Q: What surface does this nanobody cover on its target, an arsenate reductase from Pseudomonadota?

Target sequence: MSTVKIYGIKACDTMKKALTWLESHDIDFEFHDYKKTPIDEQSLEDWLSQVPWDELINKRGTTWRKLSDEDKSDIDNAKAIRLIQSNNSMIKRPVLKIDNQIHLGFKADSYAHLFETND

Starting nanobody: QVQLVESGGGLVQAGGSLRLSCAASGFTDDLDPSHWYRQAPGKEREWVAAIWFYDGRTHYADSVKGRFTISRDNAKNTVYLQMNSLKPEDTAVYYCNVREYYTGGPPRKYWGQGTQVTVSA

The two are predicted to dock like this:
Amino acid sequence: MSTVKIYGIKACDTMKKALTWLESHDIDFEFHDYKKTPIDEQSLEDWLSQVPWDELINKRGTTWRKLSDEDKSDIDNAKAIRLIQSNNSMIKRPVLKIDNQIHLGFKADSYAHLFETND
Amino acid sequence: QVQLVESGGGLVQAGGSLRLSCAASGFTDDLDPSHWYRQAPGKEREWVAAIWFYDGRTHYADSVKGRFTISRDNAKNTVYLQMNSLKPEDTAVYYCNVREYYTGGPPRKYWGQGTQVTVSA
């Protein structure tokens, strides 16, 4: 049985679509709200071993745009973790974790493919 | 303790309408979204519709889209399902359900006891 965990901000529209999709398809999952509990460093290290930091960070948000030029320069995984820990709203949402593999964002077709063999 | 009470079910002719209600007691602000499910005899339970409390966003199964409308009256802590153009295949026990999302675990699920809807030809 696969372990499913979804991370994000409950109030976000894309997050609501993902949660509703999971619920409407009877998928068991655990939930993590970035606004109520900061994501731990170990999880961020694991995620950044799977995706580049610039795919994980939401550069379209005001939190990213308010960063200084110094903060935005020479970003590696360690710096990305520090930036994210300063404000978890910089993480793209949702992040769907199936076992140890993460998937960024929500599209119904993508979720249908991911759960086809696990239903 | 959170309790959900459905009402408004009954017998109706095809083409008719019914309005289901789901009144919540023991409510907390974390109870969002609300869902309707249905289960016909001998079939798996089927998701019907959802509504998100704070922004009023609604979602529908394809089989009911355009015929059913989910809504919420926050002053009464009540969720409604307006069912129009009913068909015999809509015959089922209808359940309301609310989710409580908390970080670090599975969503808590609160179910009502259900209300029977029977649509005659």

A: It covers a helix carrying target Lys16, Thr20 and Glu23, the strand around Phe31, and nearby loops. Numbering runs sequentially along each chain, without an antibody scheme. All structures and outcomes here are model predictions, and experiments might show otherwise.

Q: With the starting design as the reference, what do p.His59Thr, p.Tyr101Met and p.Lys109Thr together do to binding?

A: Predicted binding becomes far weaker. In the reference, binder His59 rests on target Thr20, and Lys109 grazes target Glu23 and Asp28. Binder Tyr101 lies against target Lys10, Leu19, Phe29 and Phe31 and hydrogen-bonds to Glu23. Losing that ring is a plausible cause, but the variant cannot be placed reliably.

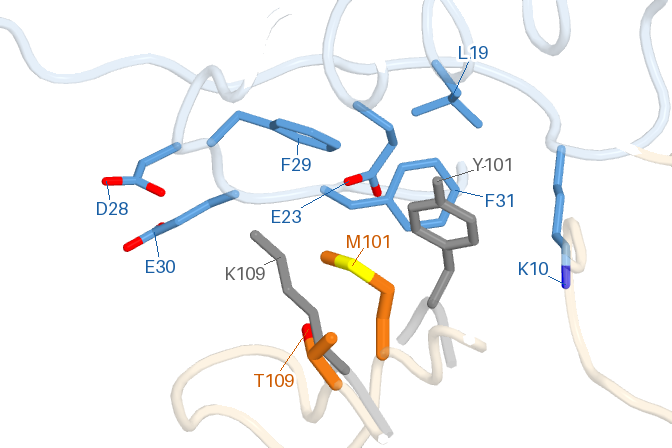
Substitutions p.Tyr101Met and p.Lys109Thr overlaid on the reference pose, with old side chains gray, new ones orange, and target residues including Leu19, Glu23 and Phe31 blue. Only one of the repeated predictions is pictured each time, with dashes for its possible hydrogen bonds; the discussion ignores those that don't recur across predictions.

Q: How would binding shift with p.Trp52Tyr and p.Thr103Gly?

A: It would likely weaken greatly. Binder Trp52 spans target Lys10, Lys16 and Leu19 and hydrogen-bonds to Thr20, while binder Thr103 meets target His32, Thr37 and the Asp33 backbone. Smaller residues may cover less, though no dependable pose emerges to check this.

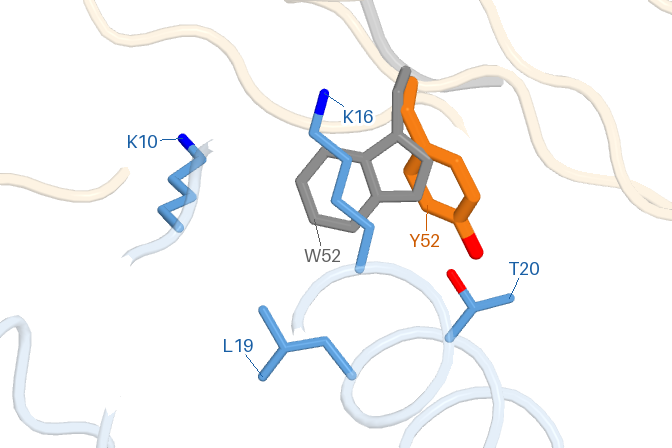
Substitution p.Trp52Tyr overlaid on the reference pose, beside target Lys10, Lys16, Leu19 and Thr20.

Q: Does the variant with p.Tyr54Asp and p.Asp55Gly bind less well than the reference?

A: No, it is predicted to bind far better, and becomes the reference. Binder Tyr54 has no lasting contact, whereas Asp54 takes over the salt bridge to target Lys16 from Asp55 and adds a backbone hydrogen bond. The charge may be better placed here, and Gly55 may ease the CDR2 turn.

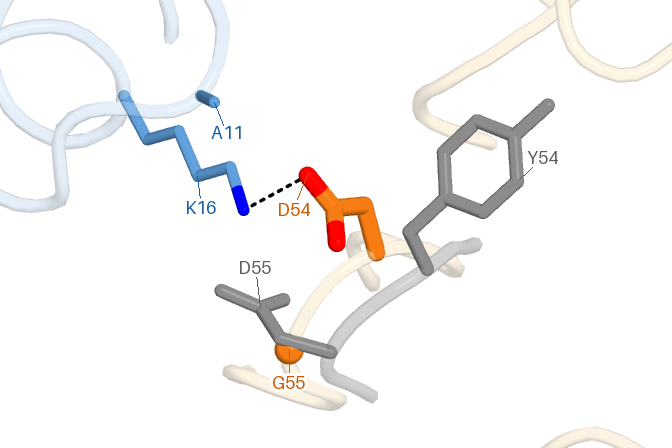
Substitutions p.Tyr54Asp and p.Asp55Gly beside target Ala11 and Lys16.

Q: What consequence does p.Arg57Met have?

A: Modelled binding becomes stronger, and this variant is the new reference. Binder Arg57 forms a salt bridge with target Asp13; Met57 gives that up but lies against both Asp13 and Lys17. A long, neutral side chain probably suits a spot so near the target's lysines.

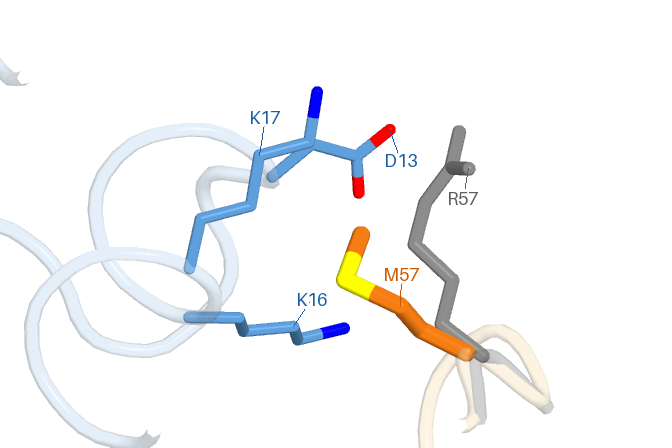
Substitution p.Arg57Met beside target Asp13, Lys16 and Lys17.

Q: How would binding respond to p.Tyr102Asp?

A: It would probably stay about the same, so the reference stands. Binder Tyr102 only brushes target Phe31. Asp102 pairs with target Lys10 and touches Lys36, but sits near the negative Asp33, and binder Asp30 and Thr103 lose hydrogen bonds. Gains and losses seem to cancel.

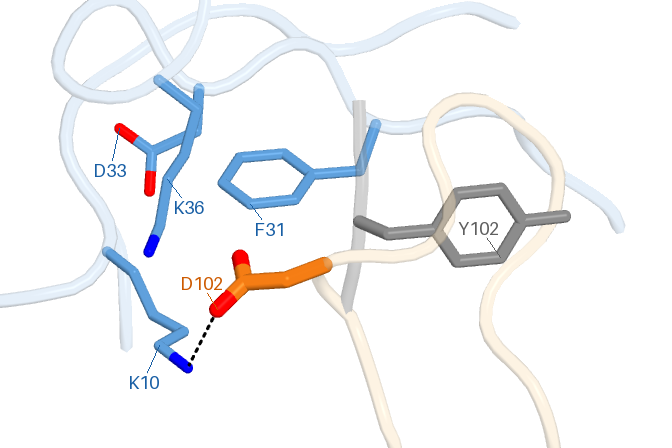
Substitution p.Tyr102Asp beside target Lys10, Phe31, Asp33 and Lys36.

Q: Is binding poorer with p.His59Glu and p.Pro107Arg?

A: Yes, much poorer in the prediction. Binder Glu59 still touches target Thr20, and Arg107 keeps proline's contact with target Phe29 while adding a salt bridge to Glu23. However, binder Gly105 loses its backbone hydrogen bond to target Phe31. Proline's rigidity may hold CDR3 against that strand.

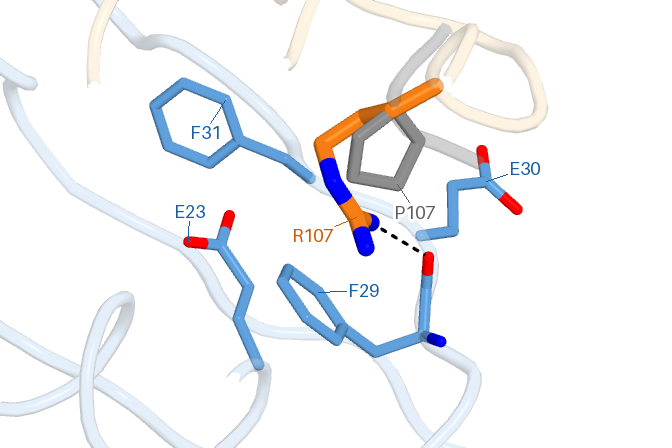
Substitution p.Pro107Arg beside target Glu23, Phe29, Glu30 and Phe31.

Q: What effect do p.His59Thr and p.Pro107His have?

A: Predicted binding becomes weaker. Binder Thr59 retains the contact with target Thr20, and His107 hydrogen-bonds to target Glu23 and the Phe29 backbone. Again, binder Gly105 lets go of target Phe31. That fits a structural role for proline, although both variants also change binder position 59.

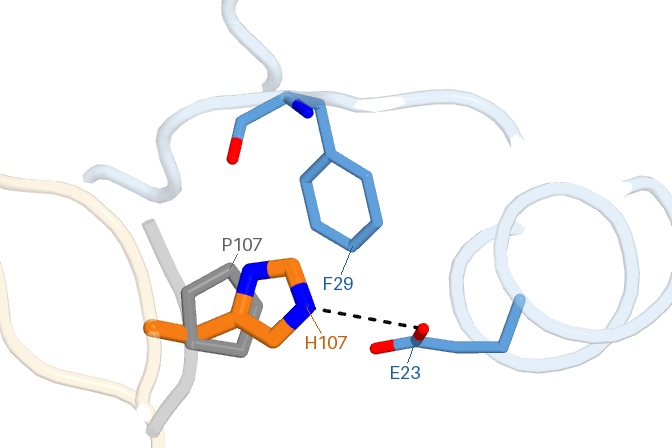
Substitution p.Pro107His beside target Glu23 and Phe29.

Q: How would binding shift with p.Asp32Tyr and p.Asp54Ala?

A: It would likely weaken. Binder Tyr32 loses the backbone hydrogen bond that Asp32 makes to target Lys10. Binder Ala54 keeps its backbone bond to target Lys16 but cannot form the salt bridge. Removing acids beside these lysines probably costs attraction, though neither substitution is isolated.

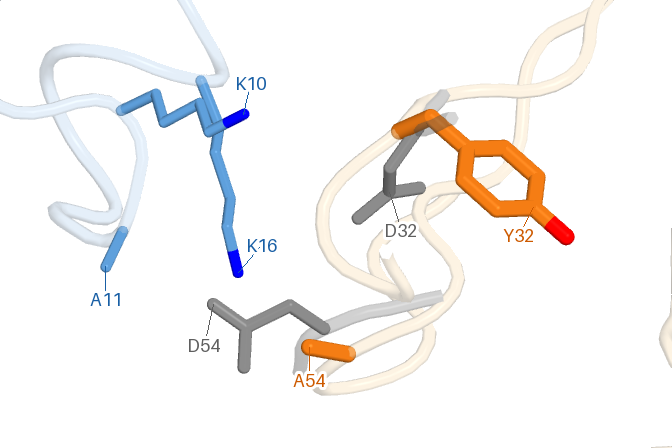
Substitutions p.Asp54Ala and p.Asp32Tyr beside target Lys10, Ala11 and Lys16.

Q: Does the variant with p.Met57Arg, p.Thr103Leu and p.Pro107Ile bind less well?

A: Yes, it is expected to bind far less well. It undoes the favorable methionine, removes the Thr103 hydroxyl near target Asp33, and replaces the proline against target Phe29. Without a trustworthy pose, contacts cannot explain the drop.

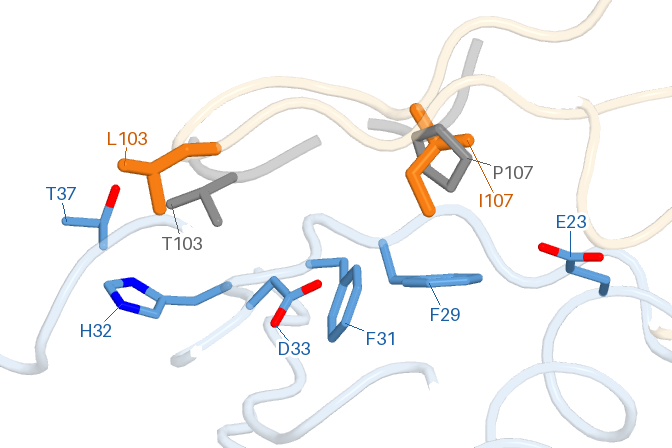
Substitutions p.Thr103Leu and p.Pro107Ile overlaid on the reference pose, beside target Phe29, His32, Asp33 and Thr37.

Q: What follows from p.Pro106His and p.Lys109Arg?

A: Computed binding is essentially unchanged, and neither is kept. Both original residues only skim the target. Binder His106 now rests against target Phe29 and Glu30, and Arg109 forms salt bridges with target Glu23 and Asp26. These contacts may be too exposed to water to add much.

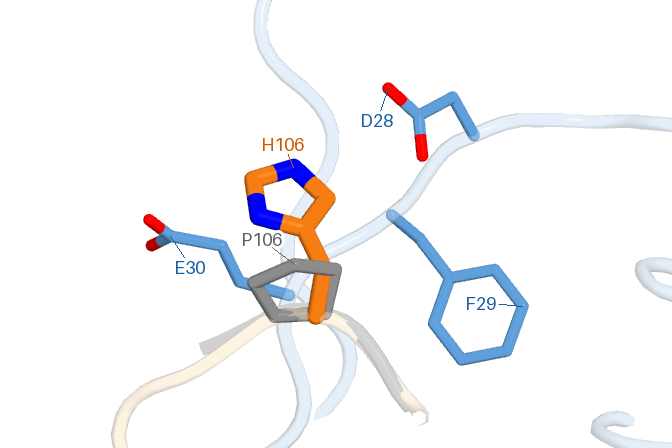
Substitution p.Pro106His beside target Asp28, Phe29 and Glu30.

Q: How would binding change with p.Tyr101Trp, p.Thr103Ile and p.Gly104Ala?

A: It would probably weaken. Binder Trp101 covers the same patch as tyrosine but lacks the hydrogen bond to target Glu23. Binder Ile103 trades target His32 and Thr37 for Lys36, while Ala104 loses glycine's backbone bond to target Phe31 and gains little. The missing bonds may account for the decline.

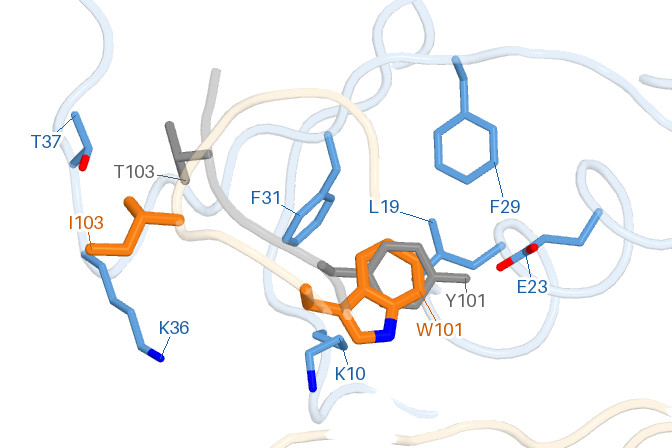
Substitutions p.Tyr101Trp and p.Thr103Ile beside target Leu19, Glu23, Phe31 and Lys36.

Q: Is binding weaker with p.Asp32Gly, p.Arg99Ile and p.Gly104Thr?

A: No, it is predicted to be about equal, so the reference stays. Binder Gly32 loses touch with target Lys10. Binder Ile99 gives up the salt bridge to target Glu23, but Lys109 supplies one. Binder Thr104 exchanges the backbone bond to target Phe31 for contact with His32 and Thr37, which may offset the losses.

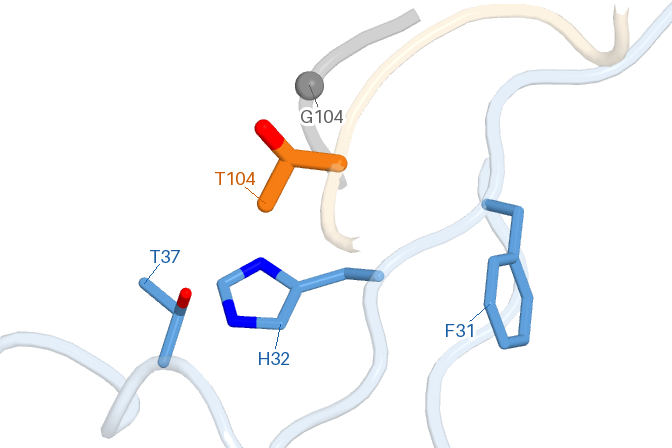
Substitution p.Gly104Thr beside target Phe31, His32 and Thr37.

Q: What consequence do p.Trp52Asp, p.Tyr102Phe and p.Gly104Leu have?

A: Modelled binding becomes far weaker, with no reliable placement on the target. Aspartate cannot reproduce the broad surface that binder Trp52 lays over target Leu19 and the neighboring lysines. That is a likely cause, but the changes to binder Tyr102 and Gly104, near target Phe31, cannot be judged separately.

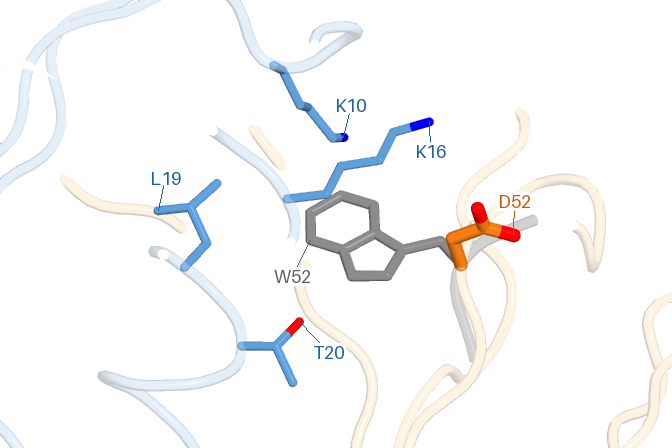
Substitution p.Trp52Asp overlaid on the reference pose, beside target Lys10, Lys16, Leu19 and Thr20.

Q: How would binding shift with p.Asp54Tyr, p.Met57Val and p.Glu100Arg?

A: It would likely weaken. Binder Tyr54 forfeits the salt bridge to target Lys16, and the shorter Val57 hardly reaches target Asp13 and misses Lys17. Binder position 100 makes no lasting contact either way, so the CDR2 losses seem the likelier explanation.

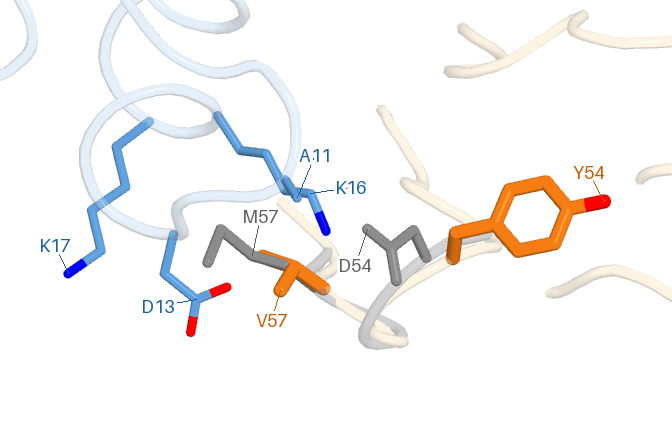
Substitutions p.Asp54Tyr and p.Met57Val beside target Asp13, Lys16 and Lys17.

Q: Does the variant with p.Pro33Asn, p.Thr103Asp and p.Gly104Leu bind less well?

A: No, it is predicted to bind better, and becomes the reference. Binder Asn33 hydrogen-bonds to target Thr20 and Glu23, where proline has no stable contact. Binder Asp103 forms a salt bridge with target Lys36 and pairs backbones with Asp33. Binder Leu104 gives up glycine's bond to target Phe31 but covers His32 and Thr37, formerly Thr103's partners. Together these apparently outweigh the lost salt bridge between binder Arg99 and target Glu23.

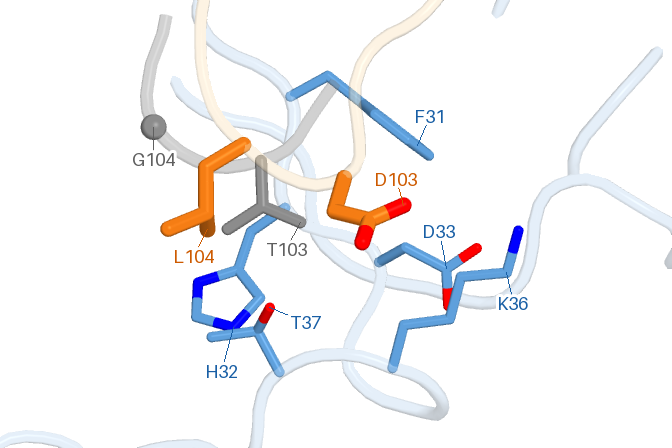
Substitutions p.Thr103Asp and p.Gly104Leu beside target His32, Asp33, Lys36 and Thr37.

Q: What does p.Tyr101Ser do to binding?

A: Predicted binding becomes weaker, so the reference stands. Binder Ser101 just grazes target Lys10, abandoning tyrosine's contacts with Leu19, Glu23, Phe29 and Phe31. Binder Asp103 also loses its salt bridge, suggesting that the ring both fills the patch and steadies its neighbors.

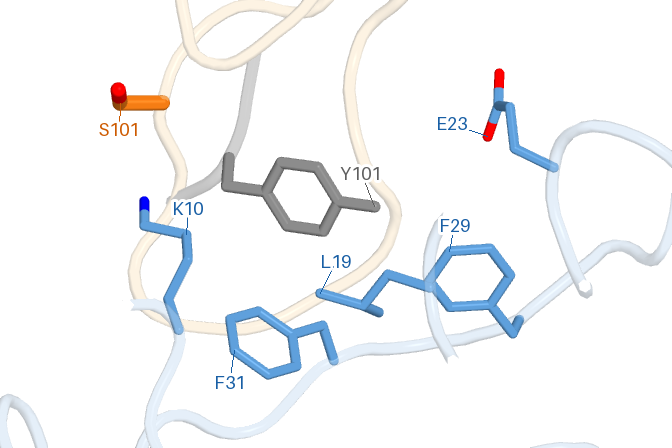
Substitution p.Tyr101Ser beside target Lys10, Leu19, Glu23, Phe29 and Phe31.

Q: Which design is best overall?

A: The one carrying p.Pro33Asn, p.Tyr54Asp, p.Asp55Gly, p.Arg57Met, p.Thr103Asp and p.Gly104Leu. It has a confidently modelled interface and is predicted to bind far better than the start.

Final nanobody: QVQLVESGGGLVQAGGSLRLSCAASGFTDDLDNSHWYRQAPGKEREWVAAIWFDGGMTHYADSVKGRFTISRDNAKNTVYLQMNSLKPEDTAVYYCNVREYYDLGPPRKYWGQGTQVTVSA

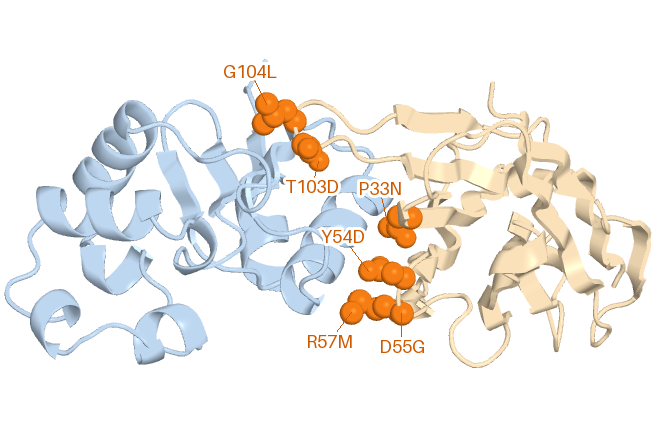
The whole final complex, with the target pale blue, the binder pale orange, and side chains that differ from the start as orange spheres.

Q: What does this target want from a binder?

A: The predictions favor large aromatics around target Leu19: binder Trp52, and Tyr101 with its hydroxyl reaching target Glu23. Around them, they favor acids at binder positions 54 and 103 facing target Lys16 and Lys36, and a long, neutral Met57. Binder Asn33 for hydrogen bonding and Leu104 for nonpolar contact also fit, though their gain comes jointly with Asp103.

The predictions argue against shrinking those aromatics, restoring Arg57, or replacing Pro107 and disturbing the backbone bond between binder Gly105 and target Phe31. Extra salt bridges at binder positions 102 and 109 bring no evident benefit.